A phenylalanine on one of its helices marks the binding site on the target, ribonuclease P protein component 2 from Archaeoglobales. From there the site runs past a leucine and an asparagine to strands bearing valines and an isoleucine, with an arginine in an adjoining loop.

Target sequence: MKGLPPSLRRRYRYIAFEVISECKLNGSKLFEVFKETMLSLFGEMKPLGLELKYFDGRRGILRCYREALKDVKFGLNLVSNVENSRVVVVILGVGGTIKSCLRKFIGR

The starting design, a 92-residue minibinder: QILKRYSRKRRERLVNAVMNNILFMAEIDLKEGLISKEEFEIIKKLVKVVKKLGGDIDDKIAEEIRKQLDKLEKLKISLGMKLNIEAFKEML

Predicted complex (target, then binder):
């Protein structure tokens, strides 16, 4: 698949987000909750392309397919608990690349 | 309206999740001095009323909730609170 021209490859979007929580969060556990939330809303058969590309304990970048962006943003707003702690995910913005998201929303 | 896609039970869960997030953000905004206790109690009351609906939000009720959310957006609230209000408005 990597040898395909850009017009035939799936395109990604990168969601920059901040977490507000009662406790310090582990990125693996946060991503598990993201996946569980999306599974509950959309089922196993909907390809979302999820990958947690960056998380520093407060801010992160979540990858998804371009076609899934609206659904993934909706699901993120429904996350309310991680590891028995209240959590709010605040979507900071969307970019076409990880570098763009880091520069615009994370300060890197 | 995104809510119309879902069963009544799923709609209730979705609304409750967003209302819980709004309440949590309001608690933080109160503690940080962004809103008064009186303003916090208004938000808390709205959250209670919306949760009582159990996901049964027709167009008339949605319009009334939207009017209340517009009033909340005029308060000195955090960005996180504003974004959660916007997310709920998109569901309605």

All structures and binding outcomes here are computed, not measured. The binder's first helix supplies most of the starting contacts, while its fourth helix touches target Phe74, Asn77 and Val90. Every substitution is made in the binder, and each design is built on and compared with the incumbent, the best design so far.

## Position 90

Is binding lost with Glu90Asp?

Prediction: Yes, binding declines. Binder Glu90, in the fourth helix, has no steady contact with the target, and the variant cannot be placed with confidence, so contacts do not explain the decline. Aspartate keeps the charge but is shorter and less suited to helices, which may matter.

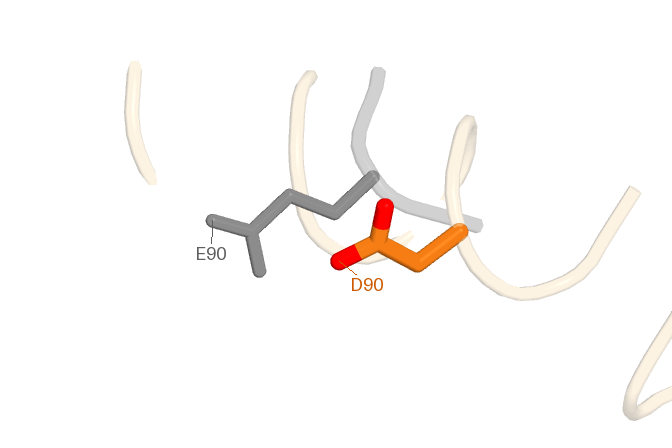
Glu90Asp in close-up, old side chain gray and new one orange, with no target residue (blue in these views) near enough to draw. Throughout, dashed lines are the polar contacts of just the one model drawn; the text follows the consensus of the predictions, so the two can differ.

## Positions 24 and 27

Does the variant with Phe24Arg and Glu27Gln bind less or more avidly than the incumbent?

Prediction: Far less avidly. In the first helix, binder Phe24 rests against target Ser21, Glu22, Arg86, Val87 and Val88, while binder Glu27 forms a salt bridge with Arg86. No reliable pose emerges for the variant. Adding a positive charge and removing a negative one beside the target's arginine is plausibly unfavorable.

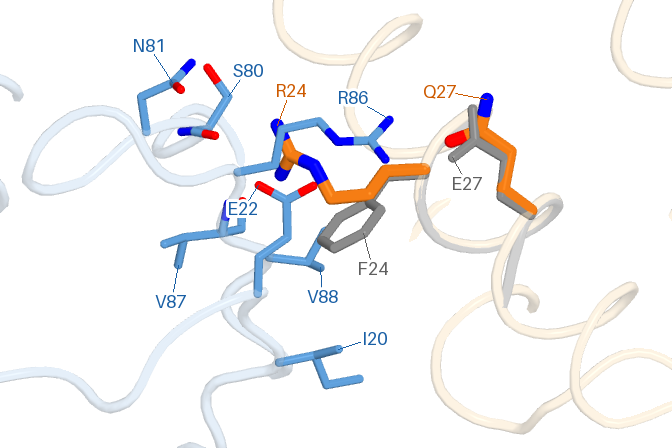
Phe24Arg and Glu27Gln laid onto the incumbent's pose, with target Glu22, Arg86, Val87 and Val88.

## Positions 24 and 27 again

Is the interaction likely to be reinforced by Phe24Leu with Glu27Gln?

Prediction: No, likely undermined, and badly. Leucine is hydrophobic but lacks the flat ring that lies against target Arg86 and Val88, and neutral glutamine cannot form a salt bridge. The variant's placement is uncertain, and either substitution could be responsible.

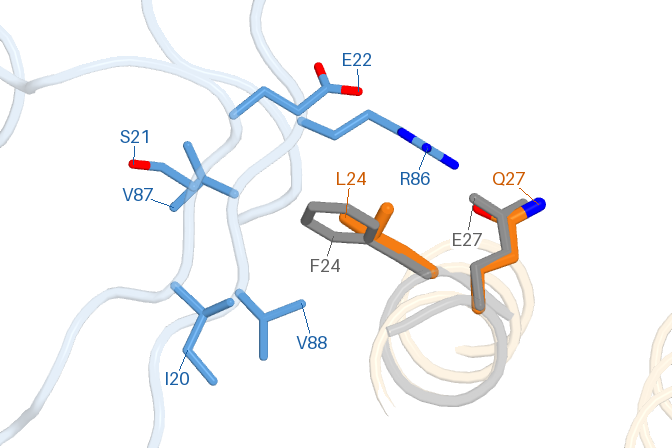
Phe24Leu and Glu27Gln laid onto the incumbent's pose, with target Ser21, Glu22, Arg86 and Val88.

## Position 25

What does Met25Lys do to the binder's affinity?

Prediction: Lowers it sharply. Binder Met25 reaches from the first helix to Ile20 and Val88 on the target's strands. Lysine is similarly long and flexible, but its charged tip probably suits this nonpolar patch poorly. The variant finds no convincing pose.

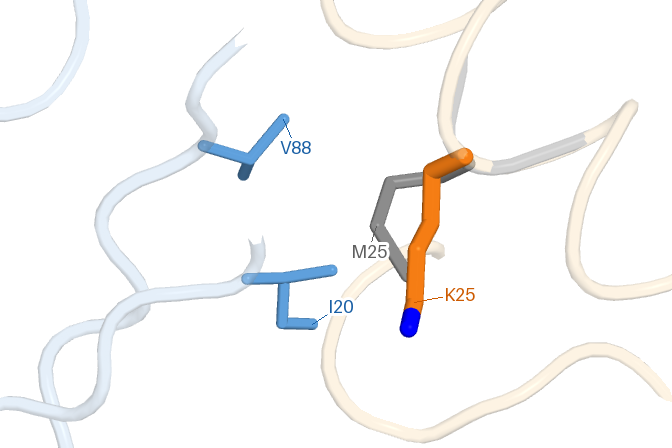
Met25Lys laid onto the incumbent's pose, with target Ile20 and Val88.

## Alanine at 24

Would Phe24Ala be a step backward for this binder?

Prediction: Yes, binding worsens greatly. Alanine leaves only a methyl group where the ring covers target Arg86, Val87 and Val88, and the modelled complex becomes unreliable. With nothing else changed, this suggests that the ring is an anchor.

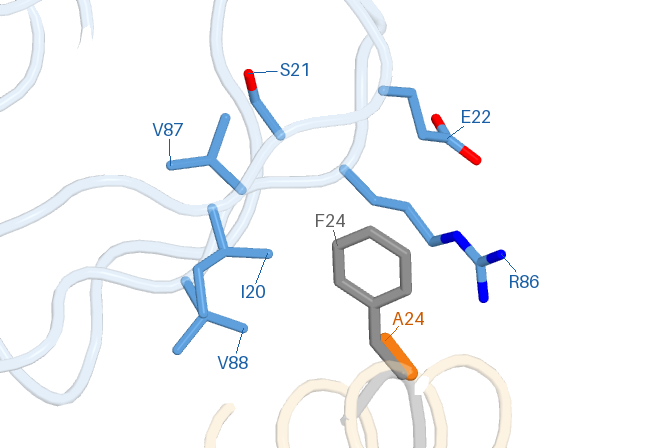
Phe24Ala laid onto the incumbent's pose, with target Arg86, Val87 and Val88.

## Arginine at 24

Is Phe24Arg on its own bad news for binding?

Prediction: Yes, binding suffers severely. The variant has no trustworthy pose even with binder Glu27 intact, so the earlier pairing does not need Glu27Gln to explain its decline. Arginine offers bulk, but presumably a poor match for the target's valines and positive Arg86.

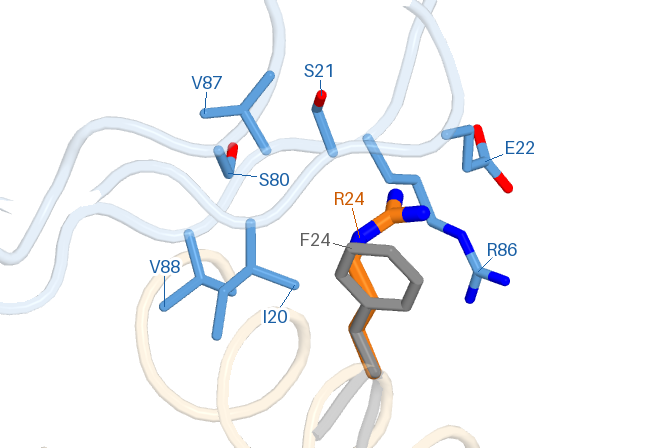
Phe24Arg laid onto the incumbent's pose, with target Glu22, Arg86, Val87 and Val88.

## Position 13

Is binding lost with Arg13Ala?

Prediction: No, it's about preserved. Binder Arg13, in the first helix, only grazes target Ser40, and alanine only grazes target Leu78. Elsewhere, binder Arg5 and Tyr6 gain a salt bridge and a hydrogen bond to target Asp71, though Arg5 also nears the like-charged target Lys46. Binder Asn21, Ala87 and Met91 lose contacts with target Val79, Asn77 and Phe74, respectively. These changes may cancel, and the starting design remains the incumbent.

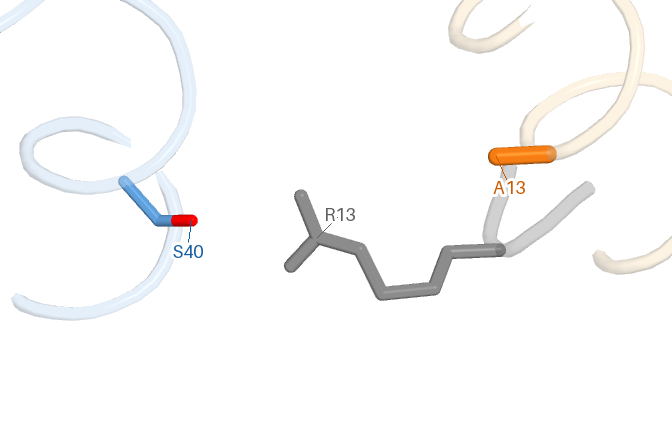
Arg13Ala in close-up, with target Ser40.

## Isoleucine at 24

Does the Phe24Ile variant bind less or more avidly than the incumbent?

Prediction: Far less avidly. Isoleucine is nonpolar, yet it branches close to the backbone and probably cannot spread across target Arg86, Val87 and Val88 as the ring does. Its pose is unresolved. Hydrophobicity alone seems insufficient here.

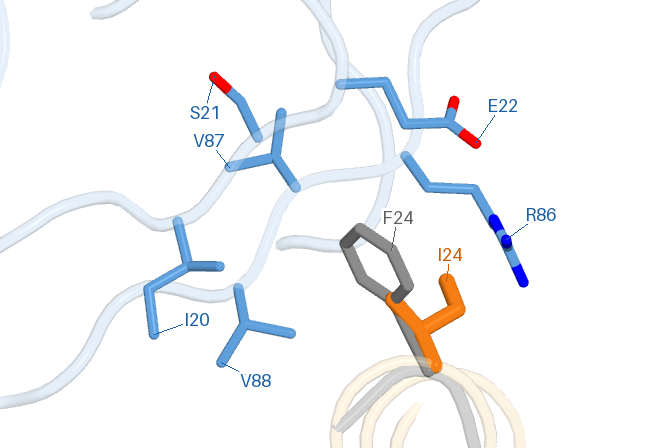
Phe24Ile laid onto the incumbent's pose, with target Ile20, Arg86, Val87 and Val88.

## Positions 25 and 43

Is the interaction likely to be reinforced by Met25Lys with Ile43Val?

Prediction: No, likely much undermined. Binder Ile43, in the second helix, makes no lasting target contact, and the variant cannot be docked confidently. Swapping methionine for lysine beside target Ile20 and Val88 already causes a large predicted drop by itself, so the valine's contribution is unknown.

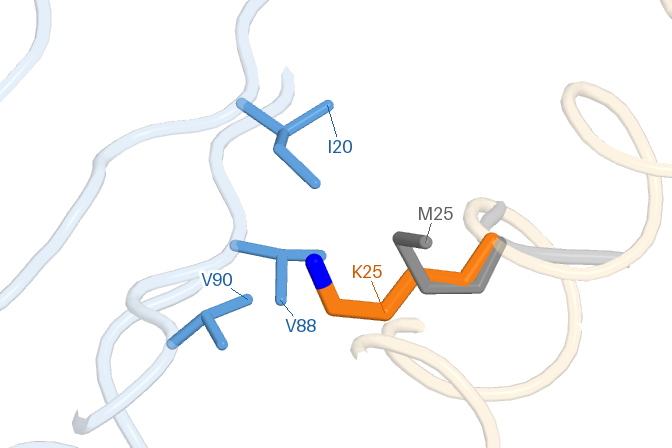
Met25Lys laid onto the incumbent's pose, with target Ile20, Val88 and Val90.

## Leucine at 17

What does Ala17Leu do to the binder's affinity?

Prediction: Lowers it steeply. Binder Ala17, in the first helix, sits against Leu78 on the target's helix. No dependable pose is found with leucine, whose extra bulk may prop the two helices apart.

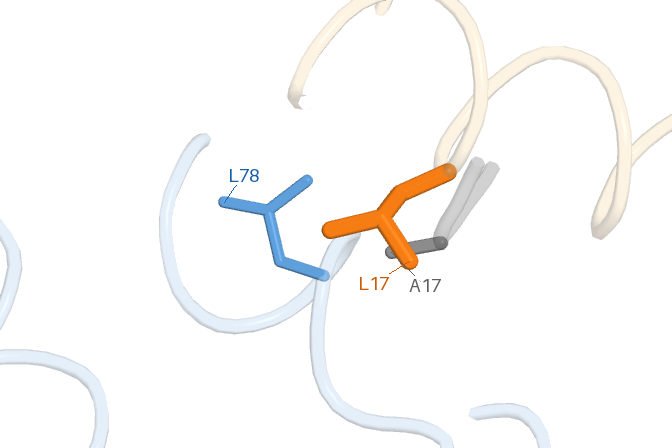
Ala17Leu in close-up, with target Leu78.

## Position 21

Would Asn21Thr be a step backward for this binder?

Prediction: Yes, a long step backward. Binder Asn21, in the first helix, hydrogen-bonds to the backbone of target Asn77 and Val79 and leans on Val88. The variant's position on the target is unclear. Threonine is polar too, but its shorter side chain probably cannot reproduce the amide's bonds.

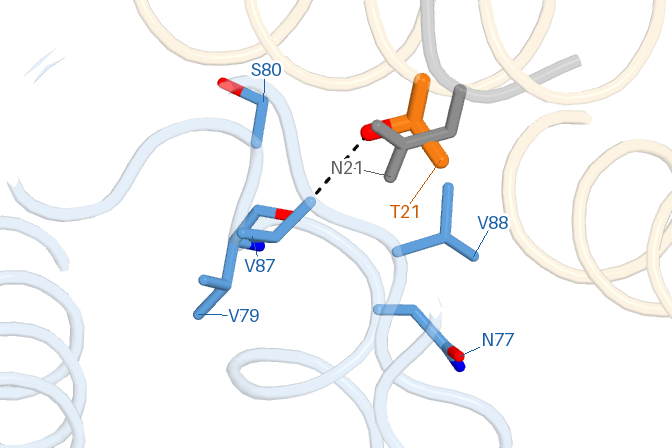
Asn21Thr in close-up, with target Asn77, Val79 and Val88.

## Threonine at 17

Is Ala17Thr bad news for binding?

Prediction: Yes, binding suffers, though less than with leucine. The variant again lacks a secure pose. Threonine adds a branch and a hydroxyl where alanine meets target Leu78, and its smaller penalty fits the idea that room here is limited.

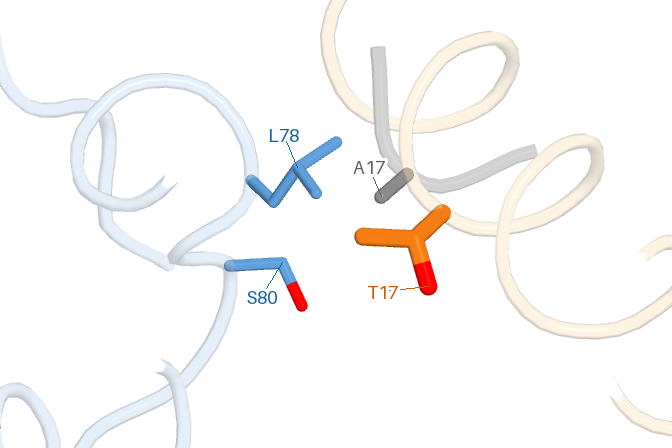
Ala17Thr in close-up, with target Leu78 and Ser80.

## Positions 21 and 27

Is binding lost with Asn21Leu and Glu27Gln?

Prediction: Yes, binding declines heavily. Leucine's side chain cannot hydrogen-bond to the backbone of target Asn77 or Val79, and glutamine gives up the charge that pairs with target Arg86. No clear pose results. Losing the amide would fit the Asn21Thr outcome, but the two substitutions cannot be separated.

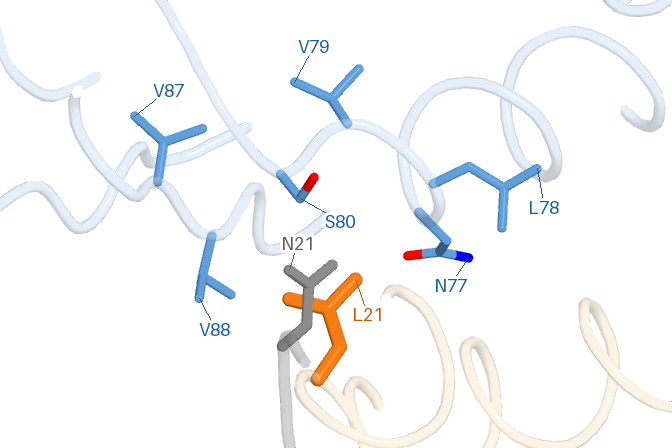
Asn21Leu in close-up, with target Asn77, Val79 and Val88.

## Position 27

Does the Glu27Asp variant bind less or more avidly than the incumbent?

Prediction: Far more avidly. The shorter aspartate gives up the salt bridge to target Arg86 and keeps no steady target contact, and the pose shifts. In the binder's opening loop, Arg5 gains a salt bridge to target Asp71, while Tyr6 hydrogen-bonds to Asp71 and settles against target Phe74. Binder Ile2, Asn21 and Phe24 lose contacts with target Phe74, Val79 and Glu22, respectively.

Shortening the acid may free the binder to sit better. The Asp71 contacts also appear with Arg13Ala, without a predicted gain, so they are unlikely to be the whole explanation. This design becomes the incumbent, and Asp27 is carried forward.

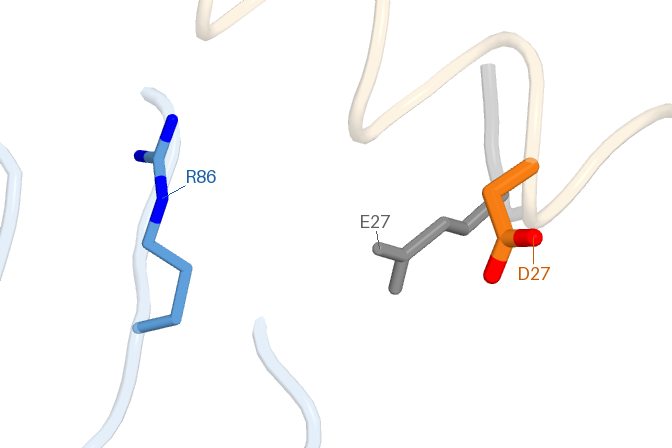
Glu27Asp in close-up, with target Arg86.

## Positions 5 and 6

Is the interaction likely to be reinforced by Arg5Lys with Tyr6Phe?

Prediction: No, likely undermined. Lysine keeps the salt bridge to target Asp71. Phenylalanine still meets target Phe74 but loses tyrosine's hydrogen bond to Asp71 and its contact with target Phe42. Binder Leu14 also slips off target Asn77. The missing hydroxyl is a plausible cause, though neither substitution is tested alone.

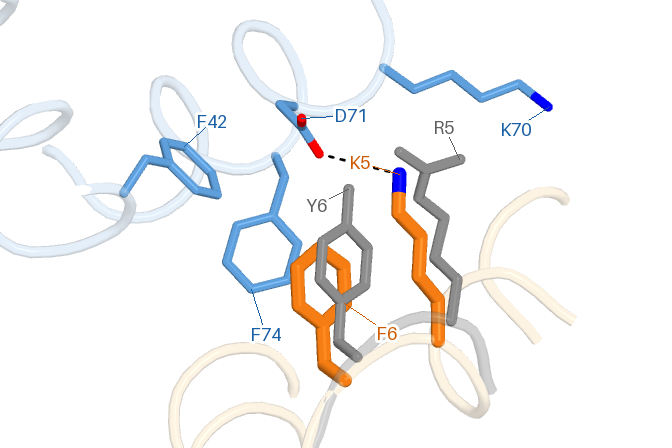
Arg5Lys and Tyr6Phe in close-up, with target Phe42, Lys70, Asp71 and Phe74.

## Position 18

What does Val18Leu do to the binder's affinity?

Prediction: Lowers it. Both side chains reach from the first helix to target Asn77. With leucine, binder Leu14 loses its contact with Asn77, while binder Met25 gains one with target Ile20. The larger residue may nudge the helix, but this exchange does not clearly explain the decline.

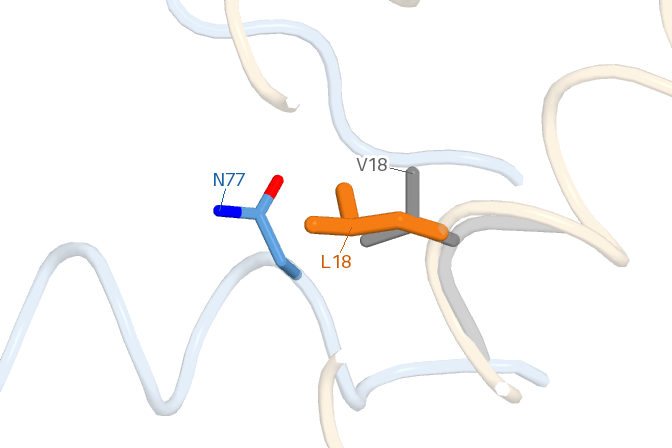
Val18Leu in close-up, with target Asn77.

## Positions 14 and 24

Would Leu14Ile with Phe24Ala be a step backward for this binder?

Prediction: Yes, binding worsens markedly. In the incumbent, binder Leu14 lies against target Phe74 and Asn77, and binder Phe24 against Arg86 and Val88. The variant has no credible pose. Given its effect on the starting design, removing the ring could account for the drop, leaving isoleucine's part undetermined.

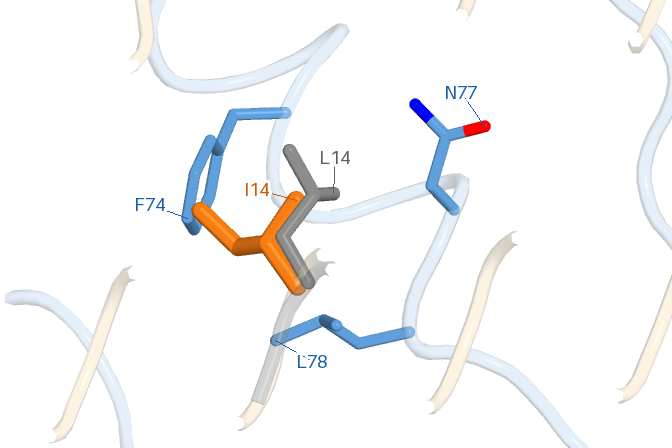
Leu14Ile laid onto the incumbent's pose, with target Phe74, Asn77 and Leu78.

## Position 25 again

Is Met25Lys bad news for binding now that Asp27 is in place?

Prediction: Yes, binding suffers badly. Binder Met25 now touches only target Val88, yet the lysine variant still cannot be positioned reliably. The preference for an uncharged side chain here appears to survive the shift in pose.

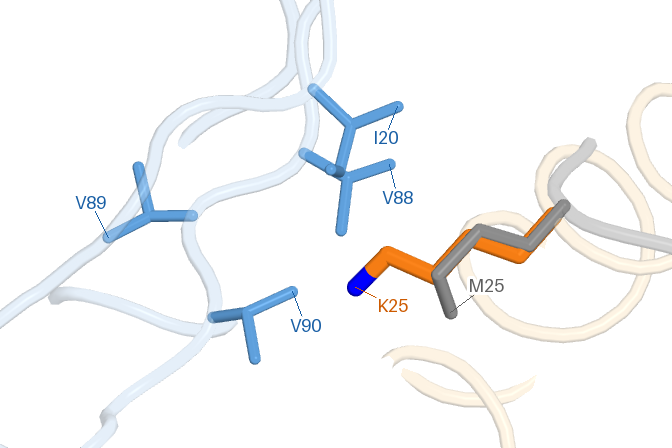
Met25Lys laid onto the incumbent's pose, with target Ile20, Val88 and Val90.

## Positions 80 and 83

Is binding lost with Gly80Asp and Leu83Ala?

Prediction: No, binding improves. Both positions lie in the binder's fourth helix, facing the target's strands. Gly80 only brushes target Val90, whereas aspartate rests on target Ile20, despite coming near the like-charged target Glu18. Leu83 presses on Val90, whereas alanine lightly touches Val90, Ile91 and Leu92. Binder Arg5 also gains contact with target Lys70.

Moving bulk from position 83 to 80 may seat the helix better, and replacing glycine may steady it, but neither substitution can take the credit alone. Both are carried forward.

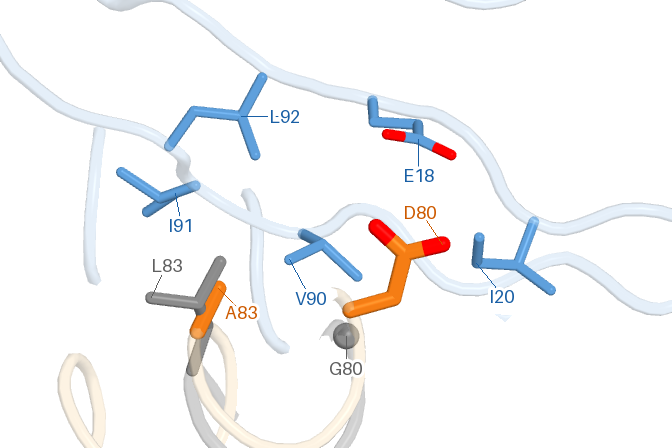
Gly80Asp and Leu83Ala in close-up, with target Glu18, Ile20, Val90, Ile91 and Leu92.

## What the target wants

The best design carries Glu27Asp, Gly80Asp and Leu83Ala. It has a confidently modelled interface and is predicted to bind far better than the start.

Final sequence: QILKRYSRKRRERLVNAVMNNILFMADIDLKEGLISKEEFEIIKKLVKVVKKLGGDIDDKIAEEIRKQLDKLEKLKISLDMKANIEAFKEML

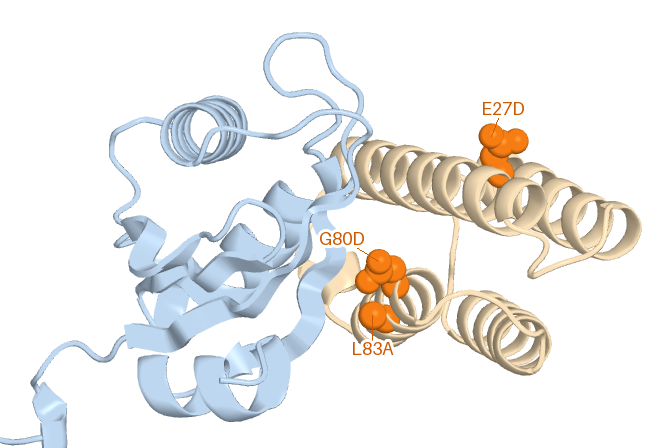
The final complex, with the target pale blue, the binder pale orange and the side chains that differ from the start as orange spheres.

The predictions favor a first helix with tiny Ala17 against target Leu78, the amide of Asn21 hydrogen-bonding to the backbone of target Asn77 and to Arg86, aromatic Phe24 over target Arg86 and Val88, and nonpolar Met25 on Val88. Binder Leu14 and Val18 add packing at target Asn77.

Around target Phe74, the modelled interface draws on binder Tyr6, Leu14 and Met91, while positive Arg5 and the Tyr6 hydroxyl engage target Asp71. Binder Glu90 ends up in a salt bridge with target Lys73, and is preferred to aspartate in the starting design. At binder position 27, the predictions favor the shorter acid even without a salt bridge, and they favor Asp80 and Ala83 as a pair.

They argue against enlarging binder positions 17 or 18, giving up the amide at 21 or the ring at 24, putting lysine at 25, or changing Arg5 and Tyr6 together to lysine and phenylalanine. Even a chemically conservative substitution can move predicted binding a long way on this surface.